# Fitting a nanobody to the RNA methyltransferase RumA

The surface this nanobody covers is a patchwork of loops, helices and strands, with acidic side chains lying among aromatic and aliphatic ones. It belongs to 23S rRNA (uracil-5-)-methyltransferase RumA from the Bacteroidota/Chlorobiota group, and the sequence may represent just one domain.

Target: MVNLVTSEDRPELVRELSDALLEAFPAITTVINNINDRPTPTAVGRYEHILHGPGYITDHIGPYEFEIGANAFFQTNTRQAERLYDVARRYAEIQAGDTLYDLYCGVGTLTLFLSDKASNVLGIELSEVAIGNARQNAKKNGVKNVDFLQGDIQEVFKEEVVSRHGMPDCLITDPPRAGMHPDVVDQLNKLKVPKMVYVSCNSATMARDLKKLNEVYCIEEIQPVDMFPQTYHIETVARLRLK

Starting nanobody: QVQLVESGGGPVEAGGSLRLSCAASGRTFDVDVFAWFRQAPGKEREFLSVLMWEDGATSIADSVKGRFTMSRDPAKITVYLQMNGLKPEDTAVYYCAATERRLARFFAGPGAYLDWGQGTQVTVSS

Predicted starting complex, target first:
């Protein structure tokens, strides 16, 4: 049985995700959808910011400051991204003392959003531009428990890195549309991380990766988030736990 | 890597129109988001518009809403900025940018964008 948790009733979204999961996991006999309509904290919507004139403002996601768009389009996307990150945070269940890894960390927004609960965090990202911005975002926000590594995840995420940075208690992965490289999935199955969260923009590659991860991990919950309500832009968060 | 090439800039009289093009090539598979920015002399880059590649959905900055529109041609992997009712204050270098959706969830300033074109000059005379 797979539990699809949504913040509102979205039958087309649930059906598409269910179809991808059933194709990838023929042994699934039941897919259910639970609607969890819980208010998001309003701290991000505070107006403690200076308008920059170039069409964006400095504002907050949780306790962290970012440059976000000032018009209604950016305000809607910021709220949906905040909901996405709240789901990821809830699924991660980070405890004091936990070591957190963030694979495909991008510009570090989710990395920083989760960092206040963790003892130390390692972010890994291929793009030199993205990782440079991630380091700057950490510095701007006074976050000191995060390290960032630039490189191909399948080449960097190996035993040497784990030995140097510690065994992860929790791992977040947020891969591009292609999903994770098979070697990264293999390494995750080898590593046996107690708590894992998979954030995806592509349900088909997510389902492929989850099928292989399910050899070692239970897939406990999956929540799709509509990132842009006027269009069909779905981000999906999966909660995984070691069997 | 994605290469972005802007074209269609040039001089135009106030009240006139221009259509800018930005052609993308290279490793475009993971590119989900295109945007237009502009930079006037002595100013920071200003966000103008964003387009979600998969469905063509767009958003336009309030400062140019009603005058500028963004569109795409999927067959050519090209985005456009149609600029109408041009004013002297629209004089700037116009940049095309591209990124992955996971990086641009906030669509915040230029730091979320991985790939940039070289820019095309638009000059609006009074």
């Amino acid at each position: 049985m797979v539990n699809l948790v949504t913040s509102e009733d979205r039958p087309e979204l649930v059906r598409e995700l269910s179809d991808a999961l059933l194709e990838a996991f023929p042994a699934i006999t039941t897919v259910i959808n639970n609607i969890n309509d819980r208010p998001t904290p309003t701290a991000v919507g505070r107006y403690e910011h200076i308008l920059h004139g170039p069409g964006y403002i400095t504002d907050h996601i949780g306790p962290y400051e970012f440059e976000i768009g000032a018009n209604a389009f950016f305000q809607t996307n910021t709220r949906q991204a905040e909901r996405l990150y709240d789901v990821a945070r809830r699924y991660a269940e980070i405890q004091a003392g936990d070591t957190l890894y963030d694979l495909y960390c991008g510009v570090g927004t989710l990395t920083l959003f989760l960092s206040d609960k963790a003892s130390n965090v390692l972010g890994i990202e291929l793009s030199e531009v993205a990782i440079g911005n991630a380091r700057q975002n950490a510095k701007k926000n006074g976050v000191k428990n995060v390290d960032f590594l630039q490189g191909d995840i399948q080449e960097v995420f190996k035993e040497e890195v784990v030995s140097r940075h510690g065994m992860p208690d929790c791992l977040i992965t947020d891969p591009p549309r292609a999903g994770m490289h098979p070697d990264v999935v293999d390494q995750l199955n080898k590593l046996k991380v107690p708590k894992m969260v998979y954030v995806s923009c592509n349900s088909a590659t997510m389902a492929r990766d989850l099928k292989k991860l399910n050899e070692v991990y239970c897939i406990e919950e999956i929540q799709p988030v509509d990132m842009f309500p006027q269009t069909y832009h779905i981000e999906t968060v999966a909660r995984l736990r070691l069997k | 890597q994605v290469q972005l090439v802007e074209s269609g800039g040039g001089p135009v009289e106030a009240g006139g129109s221009l259509r800018l093009s930005c052609a993308a090539s290279g490793r475009t598979f993971d590119v989900d988001v295109f945007a237009w920015f502009r930079q006037a002399p002595g100013k920071e880059r200003e966000f103008l518009s964003v387009l979600m590649w998969e469905d063509g959905a767009t958003s336009i900055a309030d400062s140019v809403k009603g005058r500028f529109t963004m569109s795409r041609d999927p067959a050519k992997i090209t985005v456009y900025l149609q600029m109408n009712g041009l004013k002297p204050e629209d004089t700037a270098v116009y940049y095309c940018a591209a990124t992955e959706r996971r990086l641009a969830r906030f669509f915040a300033g230029p730091g979320a964008y991985l790939d940039w074109g070289q820019g095309t000059q638009v000059t609006v005379s009074s």

Numbering runs sequentially along each chain, without an antibody scheme. Replacements are always in the binder, whose CDR3 loop supplies much of the starting interface. All structures and binding outcomes here are computed estimates, and none has been measured.

## Candidate 1

Problem: Would you expect Asp55Thr, Arg101Gln, Arg102Lys and Phe106Trp to destabilise the starting complex?

Solution: Yes, the complex is predicted to be less stable. In CDR2, Thr55 gives up a hydrogen bond to target His233. In CDR3, Gln101 trades a salt bridge with target Glu235 for a hydrogen bond, Lys102 loses the bridge to target Glu125, and Trp106 no longer contacts target Ile68 or Thr78. Any of these could contribute. The starting design remains the current lead.

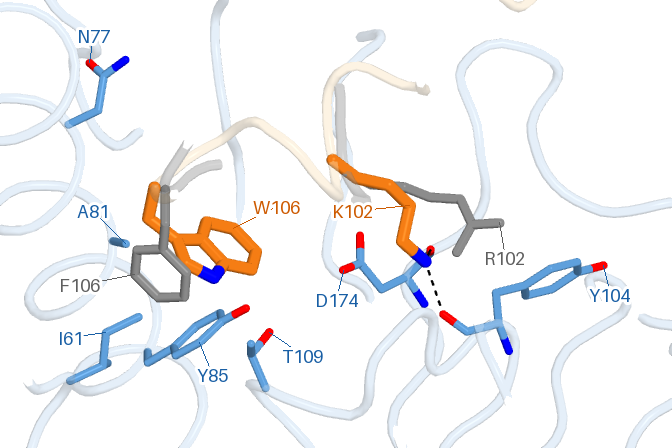
Phe106Trp and Arg102Lys near target Tyr85, Tyr104 and Asp174, with old side chains gray, new ones orange and target residues blue. Dashes in these pictures mark polar contacts in a single prediction; the text goes by what most predictions agree on, which may be fewer bonds.

## Candidate 2

Problem: How would you describe the impact of Asp32His, Arg102Tyr and Leu103Asn on binding?

Solution: Strongly negative, most likely, so the current lead stays. No reliable binding arrangement emerges, leaving only the old contacts to reason from. Binder Asp32, in CDR1, pairs with target Arg177, and binder Arg102 with target Glu125. Removing both charges while making position 103 polar may cost too much.

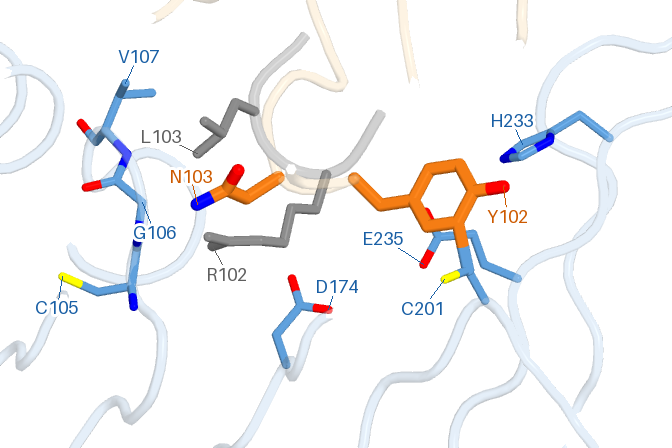
Arg102Tyr and Leu103Asn near target Gly106, Val107 and Asp174.

## Candidate 3

Problem: Do Asp30Tyr, Leu103Phe, Gly111Leu and Leu114Val render the binder less effective?

Solution: No, it is predicted to be more effective, and all four enter the current lead. Tyr30 settles against target Pro176, which aspartate only grazed. Phe103 extends its contact from target Gly106 to Val107 and Ala130. Leu111 keeps the backbone hydrogen bond to target Asn133 and adds packing against that residue and Gln136, while Val114 gains target Val129. Broader packing plausibly explains the improvement, though individual shares cannot be separated here.

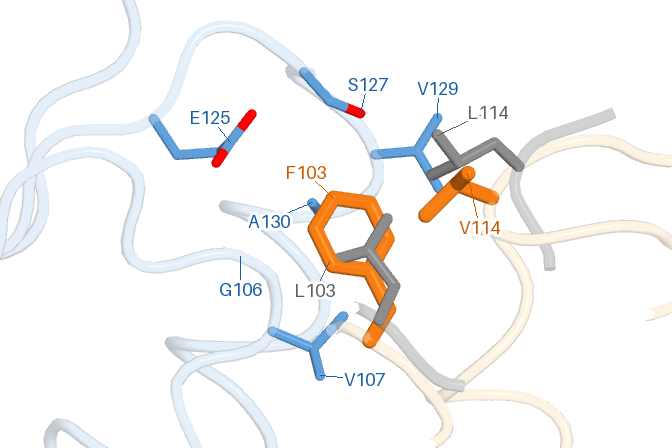
Leu103Phe and Leu114Val beside target Gly106, Val107, Val129 and Ala130.

## Candidate 4

Problem: Our budget covers only variants expected to improve binding. Does the combination of Arg105Asp, Ala108Trp and Leu111Ile qualify?

Solution: It doesn't; predicted binding falls steeply. Binder Arg105 lies along target Leu84, Tyr85 and Met227 and forms salt bridges with Asp174 and Glu235. Aspartate loses all this and puts a negative charge beside Glu235, making it the natural suspect. However, Trp108 also trades target Glu67 and Ile68 for Phe74, and Ile111 loses target Gln136.

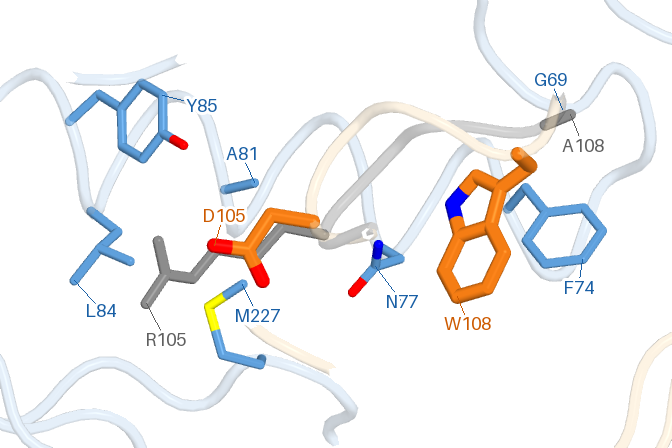
Arg105Asp and Ala108Trp among target Phe74, Leu84, Tyr85 and Met227.

## Candidate 5

Problem: Phe29Gln, Met52Val, Leu111Ser and Ala112Leu: good idea or bad idea for binding?

Solution: Bad idea; predicted binding drops sharply, and the model cannot place the binder with confidence. In the current lead, binder Phe29 rests on target Arg177, Met52 on target Phe73 and Phe228, and Leu111 on target Asn133 and Gln136. Shrinking these side chains may weaken packing in all three CDRs at once.

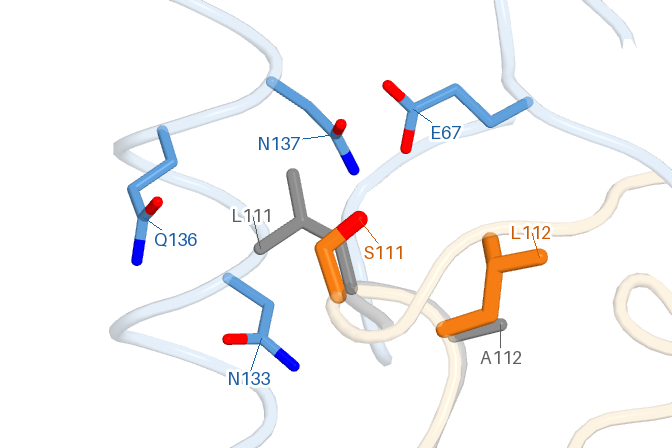
Leu111Ser and Ala112Leu, laid onto the earlier design's pose, near target Asn133, Gln136 and Asn137.

## Candidate 6

Problem: Would you expect Val31Thr to destabilise the complex?

Solution: No, stability likely stays about the same, and the current lead is unchanged. This CDR1 valine has no lasting target contact, and the similarly shaped threonine only brushes target Arg177, so there seems little to gain or lose.

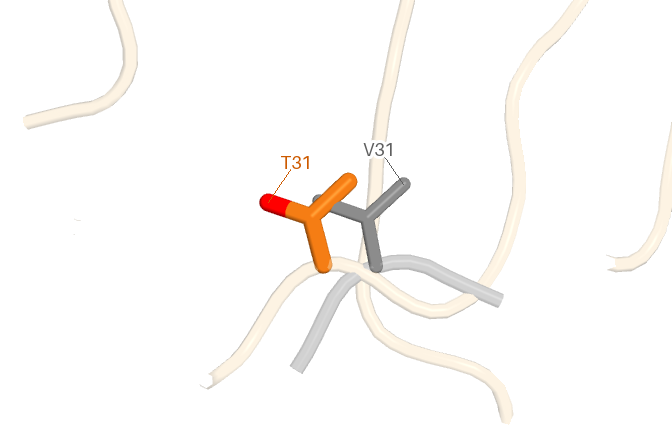
Val31Thr, with no target residue close enough to be drawn.

## Candidate 7

Problem: How would you describe the impact of Phe107Pro on binding?

Solution: Positive, most likely, and proline joins the current lead. The phenylalanine touches target Phe66, Val107 and Thr109, whereas proline sits against target Phe74. Further along CDR3, Leu111 now reaches target Asn137 and Lys140, and the backbone of binder Tyr113 hydrogen-bonds to target Asn133. Proline restricts the backbone and may favor a better-fitting loop, even though framework contacts with target Pro54 and binder Arg101's salt bridge to target Glu235 disappear.

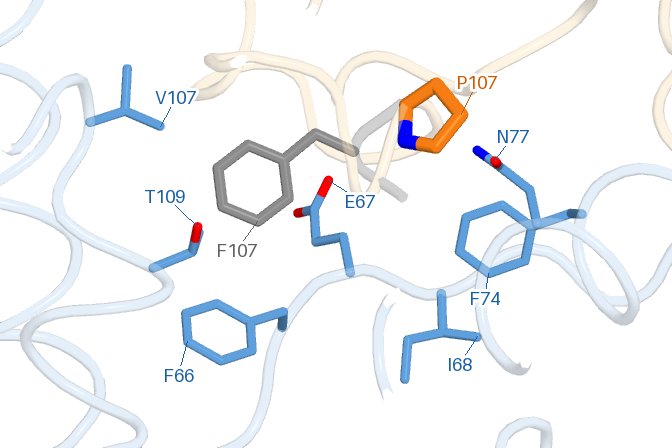
Phe107Pro among target Phe66, Phe74, Val107 and Thr109.

## Candidate 8

Problem: Do Ala57Pro, Phe103Leu, Arg105Phe and Val114Leu render the binder less effective?

Solution: Yes, far less effective in the prediction. Phe105 contacts target Ala81 but cannot replace arginine's salt bridges to target Asp174 and Glu235. Leu103 barely grazes the patch that phenylalanine covers, Pro57 loses target Thr231, and Leu114 loses target Val129. With every site giving something up, no single cause is established.

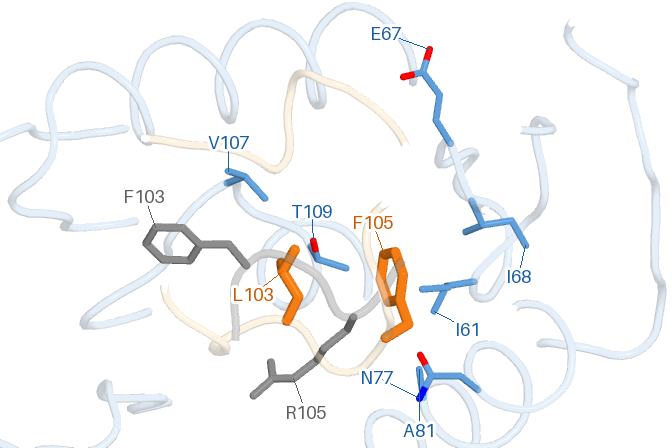
Arg105Phe and Phe103Leu near target Ala81, Val107 and Thr109.

## Candidate 9

Problem: If only predicted improvements earn a place, does the set Ser59Arg, Arg102Gly and Phe103Leu qualify?

Solution: It doesn't; predicted binding falls a long way, with no dependable pose. Glycine cannot reproduce binder Arg102's salt bridge to target Glu125 or its hydrogen bond to the backbone of target Tyr104. The ring at 103 is also gone, and arginine may crowd the spot where binder Ser59 meets target Asn71 and Phe73.

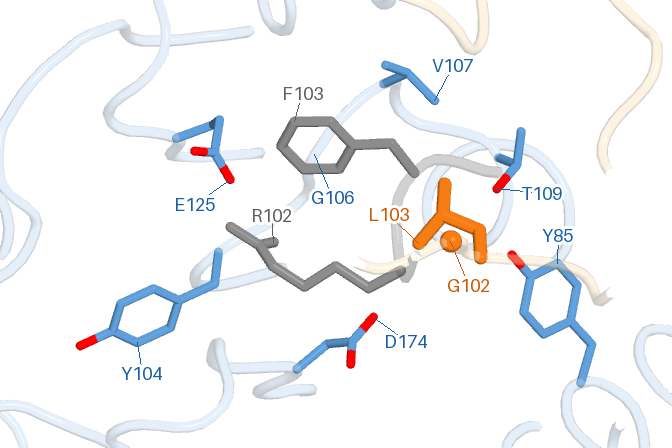
Phe103Leu and Arg102Gly, laid onto the earlier design's pose, near target Tyr104, Val107 and Glu125.

## Candidate 10

Problem: Are Phe103Leu, Phe106Gly, Ala108Gly and Leu111Phe a good idea or a bad one?

Solution: A bad one; predicted binding drops markedly and the binder shifts position. Glycine at 106 vacates the site formed by target Thr78, Ala81, Tyr85 and Thr109, and Gly108 loses target Glu67. Leu103 retains only target Gly106, and Phe111 only target Asn133. Two new glycines may also loosen CDR3.

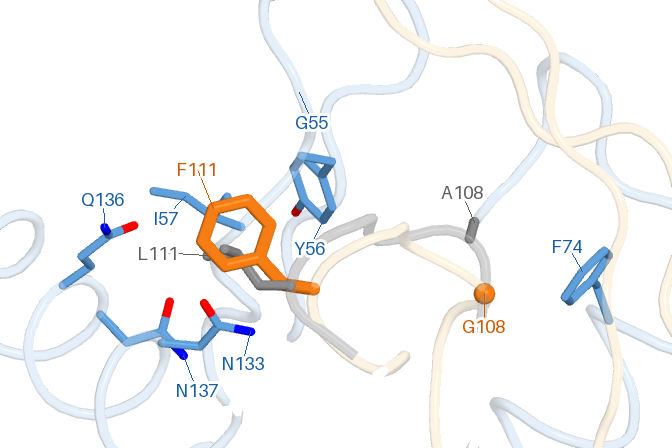
Leu111Phe and Ala108Gly near target Phe74, Asn133, Gln136 and Asn137.

## Candidate 11

Problem: Would you expect Phe29Ser, Asp55Glu and Leu111Tyr to destabilise the complex?

Solution: Yes, it is likely destabilised. Ser29 gives up only a glancing contact with target Arg177, and Glu55 still touches target Thr231. The clearest change is at Tyr111, which keeps target Asn133 but loses Gln136, Asn137 and Lys140. A flat ring may fit this helix less well than leucine, although that replacement is not isolated.

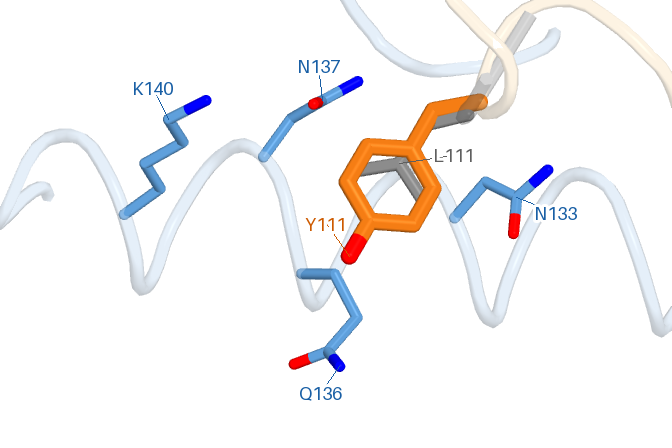
Leu111Tyr beside target Asn133, Gln136, Asn137 and Lys140.

## Candidate 12

Problem: What impact would Asp55Gly, Ser59Tyr, Ala104Gln and Arg105Tyr have on binding?

Solution: A strongly negative one, most likely, and the binder's placement becomes uncertain. Tyrosine at 105 has no positive charge to offer target Asp174 and Glu235. Tyr59 also adds bulk where serine meets target Phe73, and Gly55 removes a side chain that touches target Thr231, so the cause remains open.

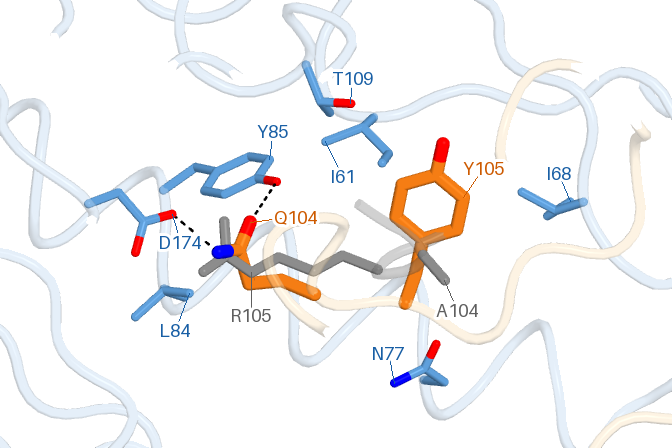
Arg105Tyr and Ala104Gln near target Leu84, Tyr85 and Asp174.

## Candidate 13

Problem: Does Phe103Leu alone render the binder less effective?

Solution: Yes, it is predicted to be much less effective. Leucine keeps target Gly106 and gains a backbone hydrogen bond with target Val107, but loses packing against Val107, Glu125 and Ala130. Neighboring binder Arg102 also loses its hydrogen bond to target Tyr104. Being hydrophobic is apparently insufficient here: the broad ring seems needed to span the patch. This replacement could account for much of the decline in candidates 8, 9 and 10.

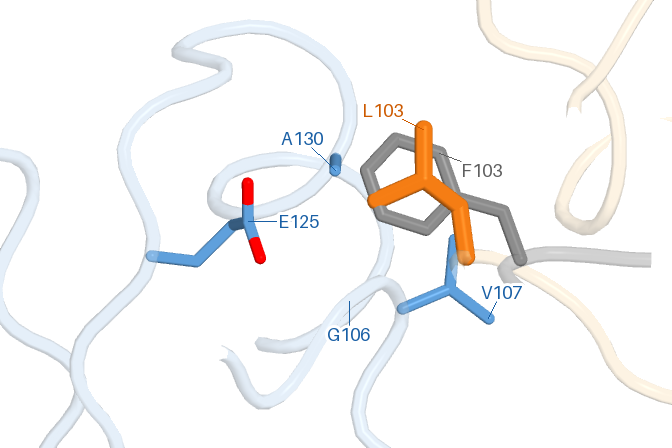
Phe103Leu against target Gly106, Val107, Glu125 and Ala130.

## Candidate 14

Problem: With funds only for predicted gains, does Arg105Lys qualify?

Solution: It doesn't; predicted binding goes down sharply. Yet lysine keeps the salt bridges to target Asp174 and Glu235 and the packing on Leu84 and Tyr85, losing only Met227. The contacts do not explain so large a drop. Arginine's flat guanidinium group, with more hydrogen-bond donors, may suit the two carboxylates better.

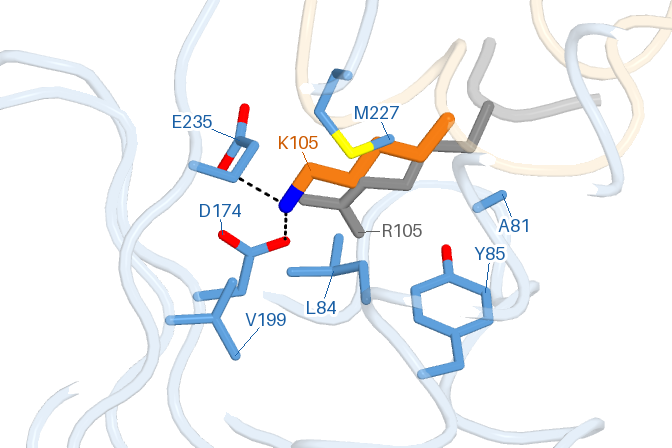
Arg105Lys among target Leu84, Tyr85, Asp174, Met227 and Glu235.

## Candidate 15

Problem: Thr58Ser, Arg101Phe, Ala108Leu and Val114Phe: good idea or bad idea?

Solution: Bad idea; predicted binding falls heavily and no trustworthy complex emerges. Phe101 cannot make arginine's side-chain hydrogen bond to target His233. Larger residues may also crowd the places where binder Ala108 meets target Glu67 and binder Val114 meets target Val129 and Ala130.

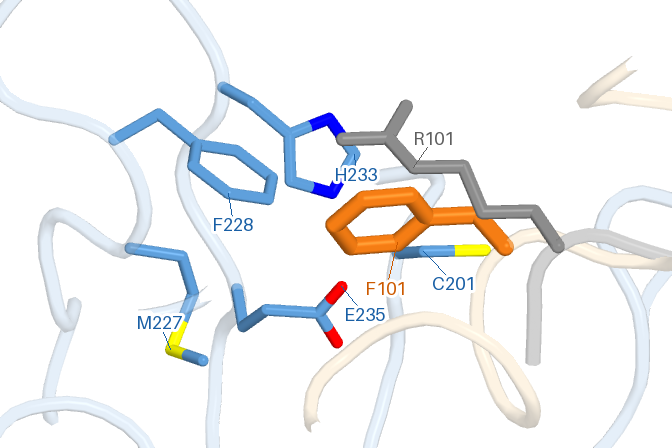
Arg101Phe near target Phe228, His233 and Glu235.

## Candidate 16

Problem: Would you expect Arg102Lys, Phe103His and Tyr113Trp to destabilise the complex?

Solution: Yes, it is likely destabilised to a large degree. Lys102 keeps the salt bridge to target Glu125 this time, though it loses Pro176. The smaller, more polar His103 loses packing on target Glu125 and Ala130, and Trp113 loses the backbone hydrogen bond to target Asn133. The thinner coverage at 103 resembles leucine's and may contribute.

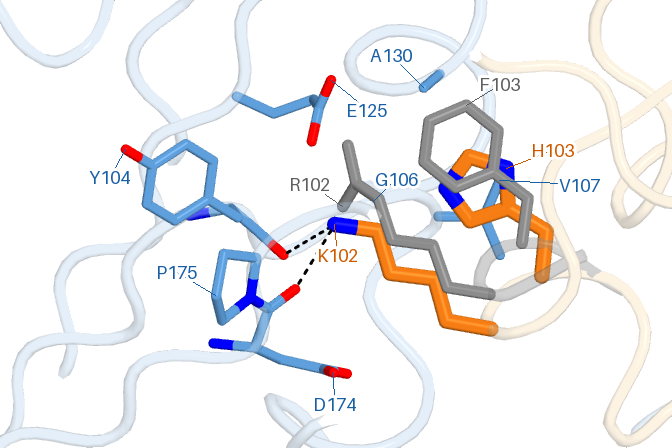
Arg102Lys and Phe103His near target Tyr104, Val107, Glu125 and Asp174.

## Candidate 17

Problem: How would you describe the impact of Val31Thr, Arg101His and Pro110Thr on binding?

Solution: Positive, most likely, and all three enter the current lead. His101 still packs against target His233 and, while losing arginine's hydrogen bond there and its contact with Phe228, gains a hydrogen bond to target Glu235. Neither threonine holds a steady target contact. Val31Thr made little difference earlier, which points toward His101 or an effect of Thr110 on loop shape, but these are not separated.

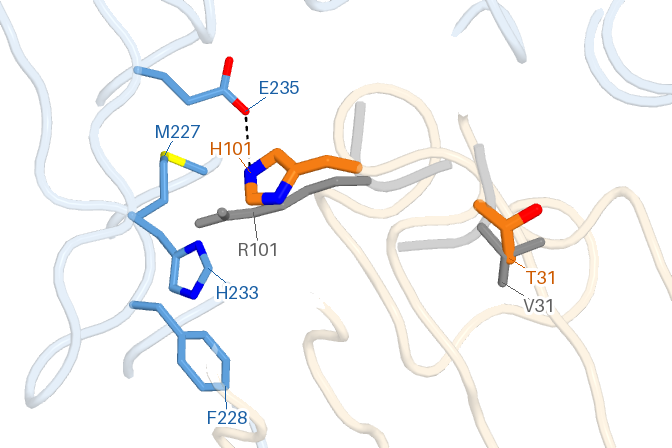
Arg101His and Val31Thr, with target Phe228, His233 and Glu235.

## What the predictions favor

Candidate 17 is the best design overall, with a confidently modelled interface and far better predicted binding than the start. It carries Asp30Tyr, Val31Thr, Arg101His, Leu103Phe, Phe107Pro, Pro110Thr, Gly111Leu and Leu114Val.

Final nanobody: QVQLVESGGGPVEAGGSLRLSCAASGRTFYTDVFAWFRQAPGKEREFLSVLMWEDGATSIADSVKGRFTMSRDPAKITVYLQMNGLKPEDTAVYYCAATEHRFARFPAGTLAYVDWGQGTQVTVSS

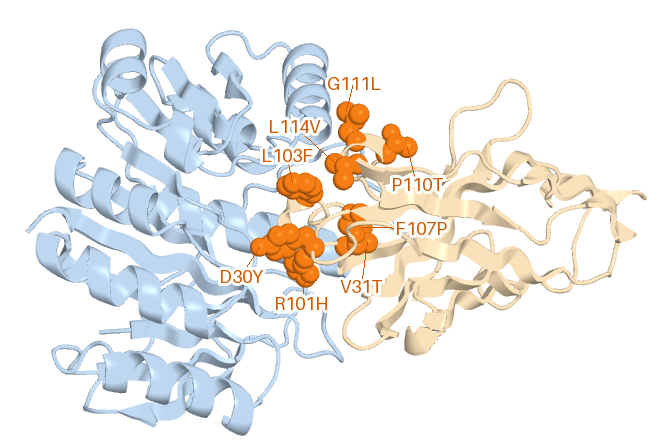
The final complex, with the target pale blue, the binder pale orange and side chains that differ from the start as orange spheres.

Single replacements give the firmest guidance, all in CDR3. The predictions favor arginine at binder position 105, facing target Asp174 and Glu235; phenylalanine at 103, spanning target Gly106, Val107, Glu125 and Ala130; and proline at 107, against target Phe74.

Grouped replacements more tentatively favor binder Arg102 for target Glu125, Phe106 for the site around target Ala81 and Tyr85, and His101 beside target His233 and Glu235. Aliphatic Leu111 and Val114 appear to suit the target helix carrying Val129 and Asn133. In CDR1, Tyr30 covers target Pro176 and Asp32 pairs with target Arg177.

The predictions argue against removing the charge at binder 102 or 105, shrinking the rings at 103 or 106, and placing an aromatic residue at 111. Even conservative swaps deserve caution, since lysine at 105 and leucine at 103 each bring a large predicted loss on their own.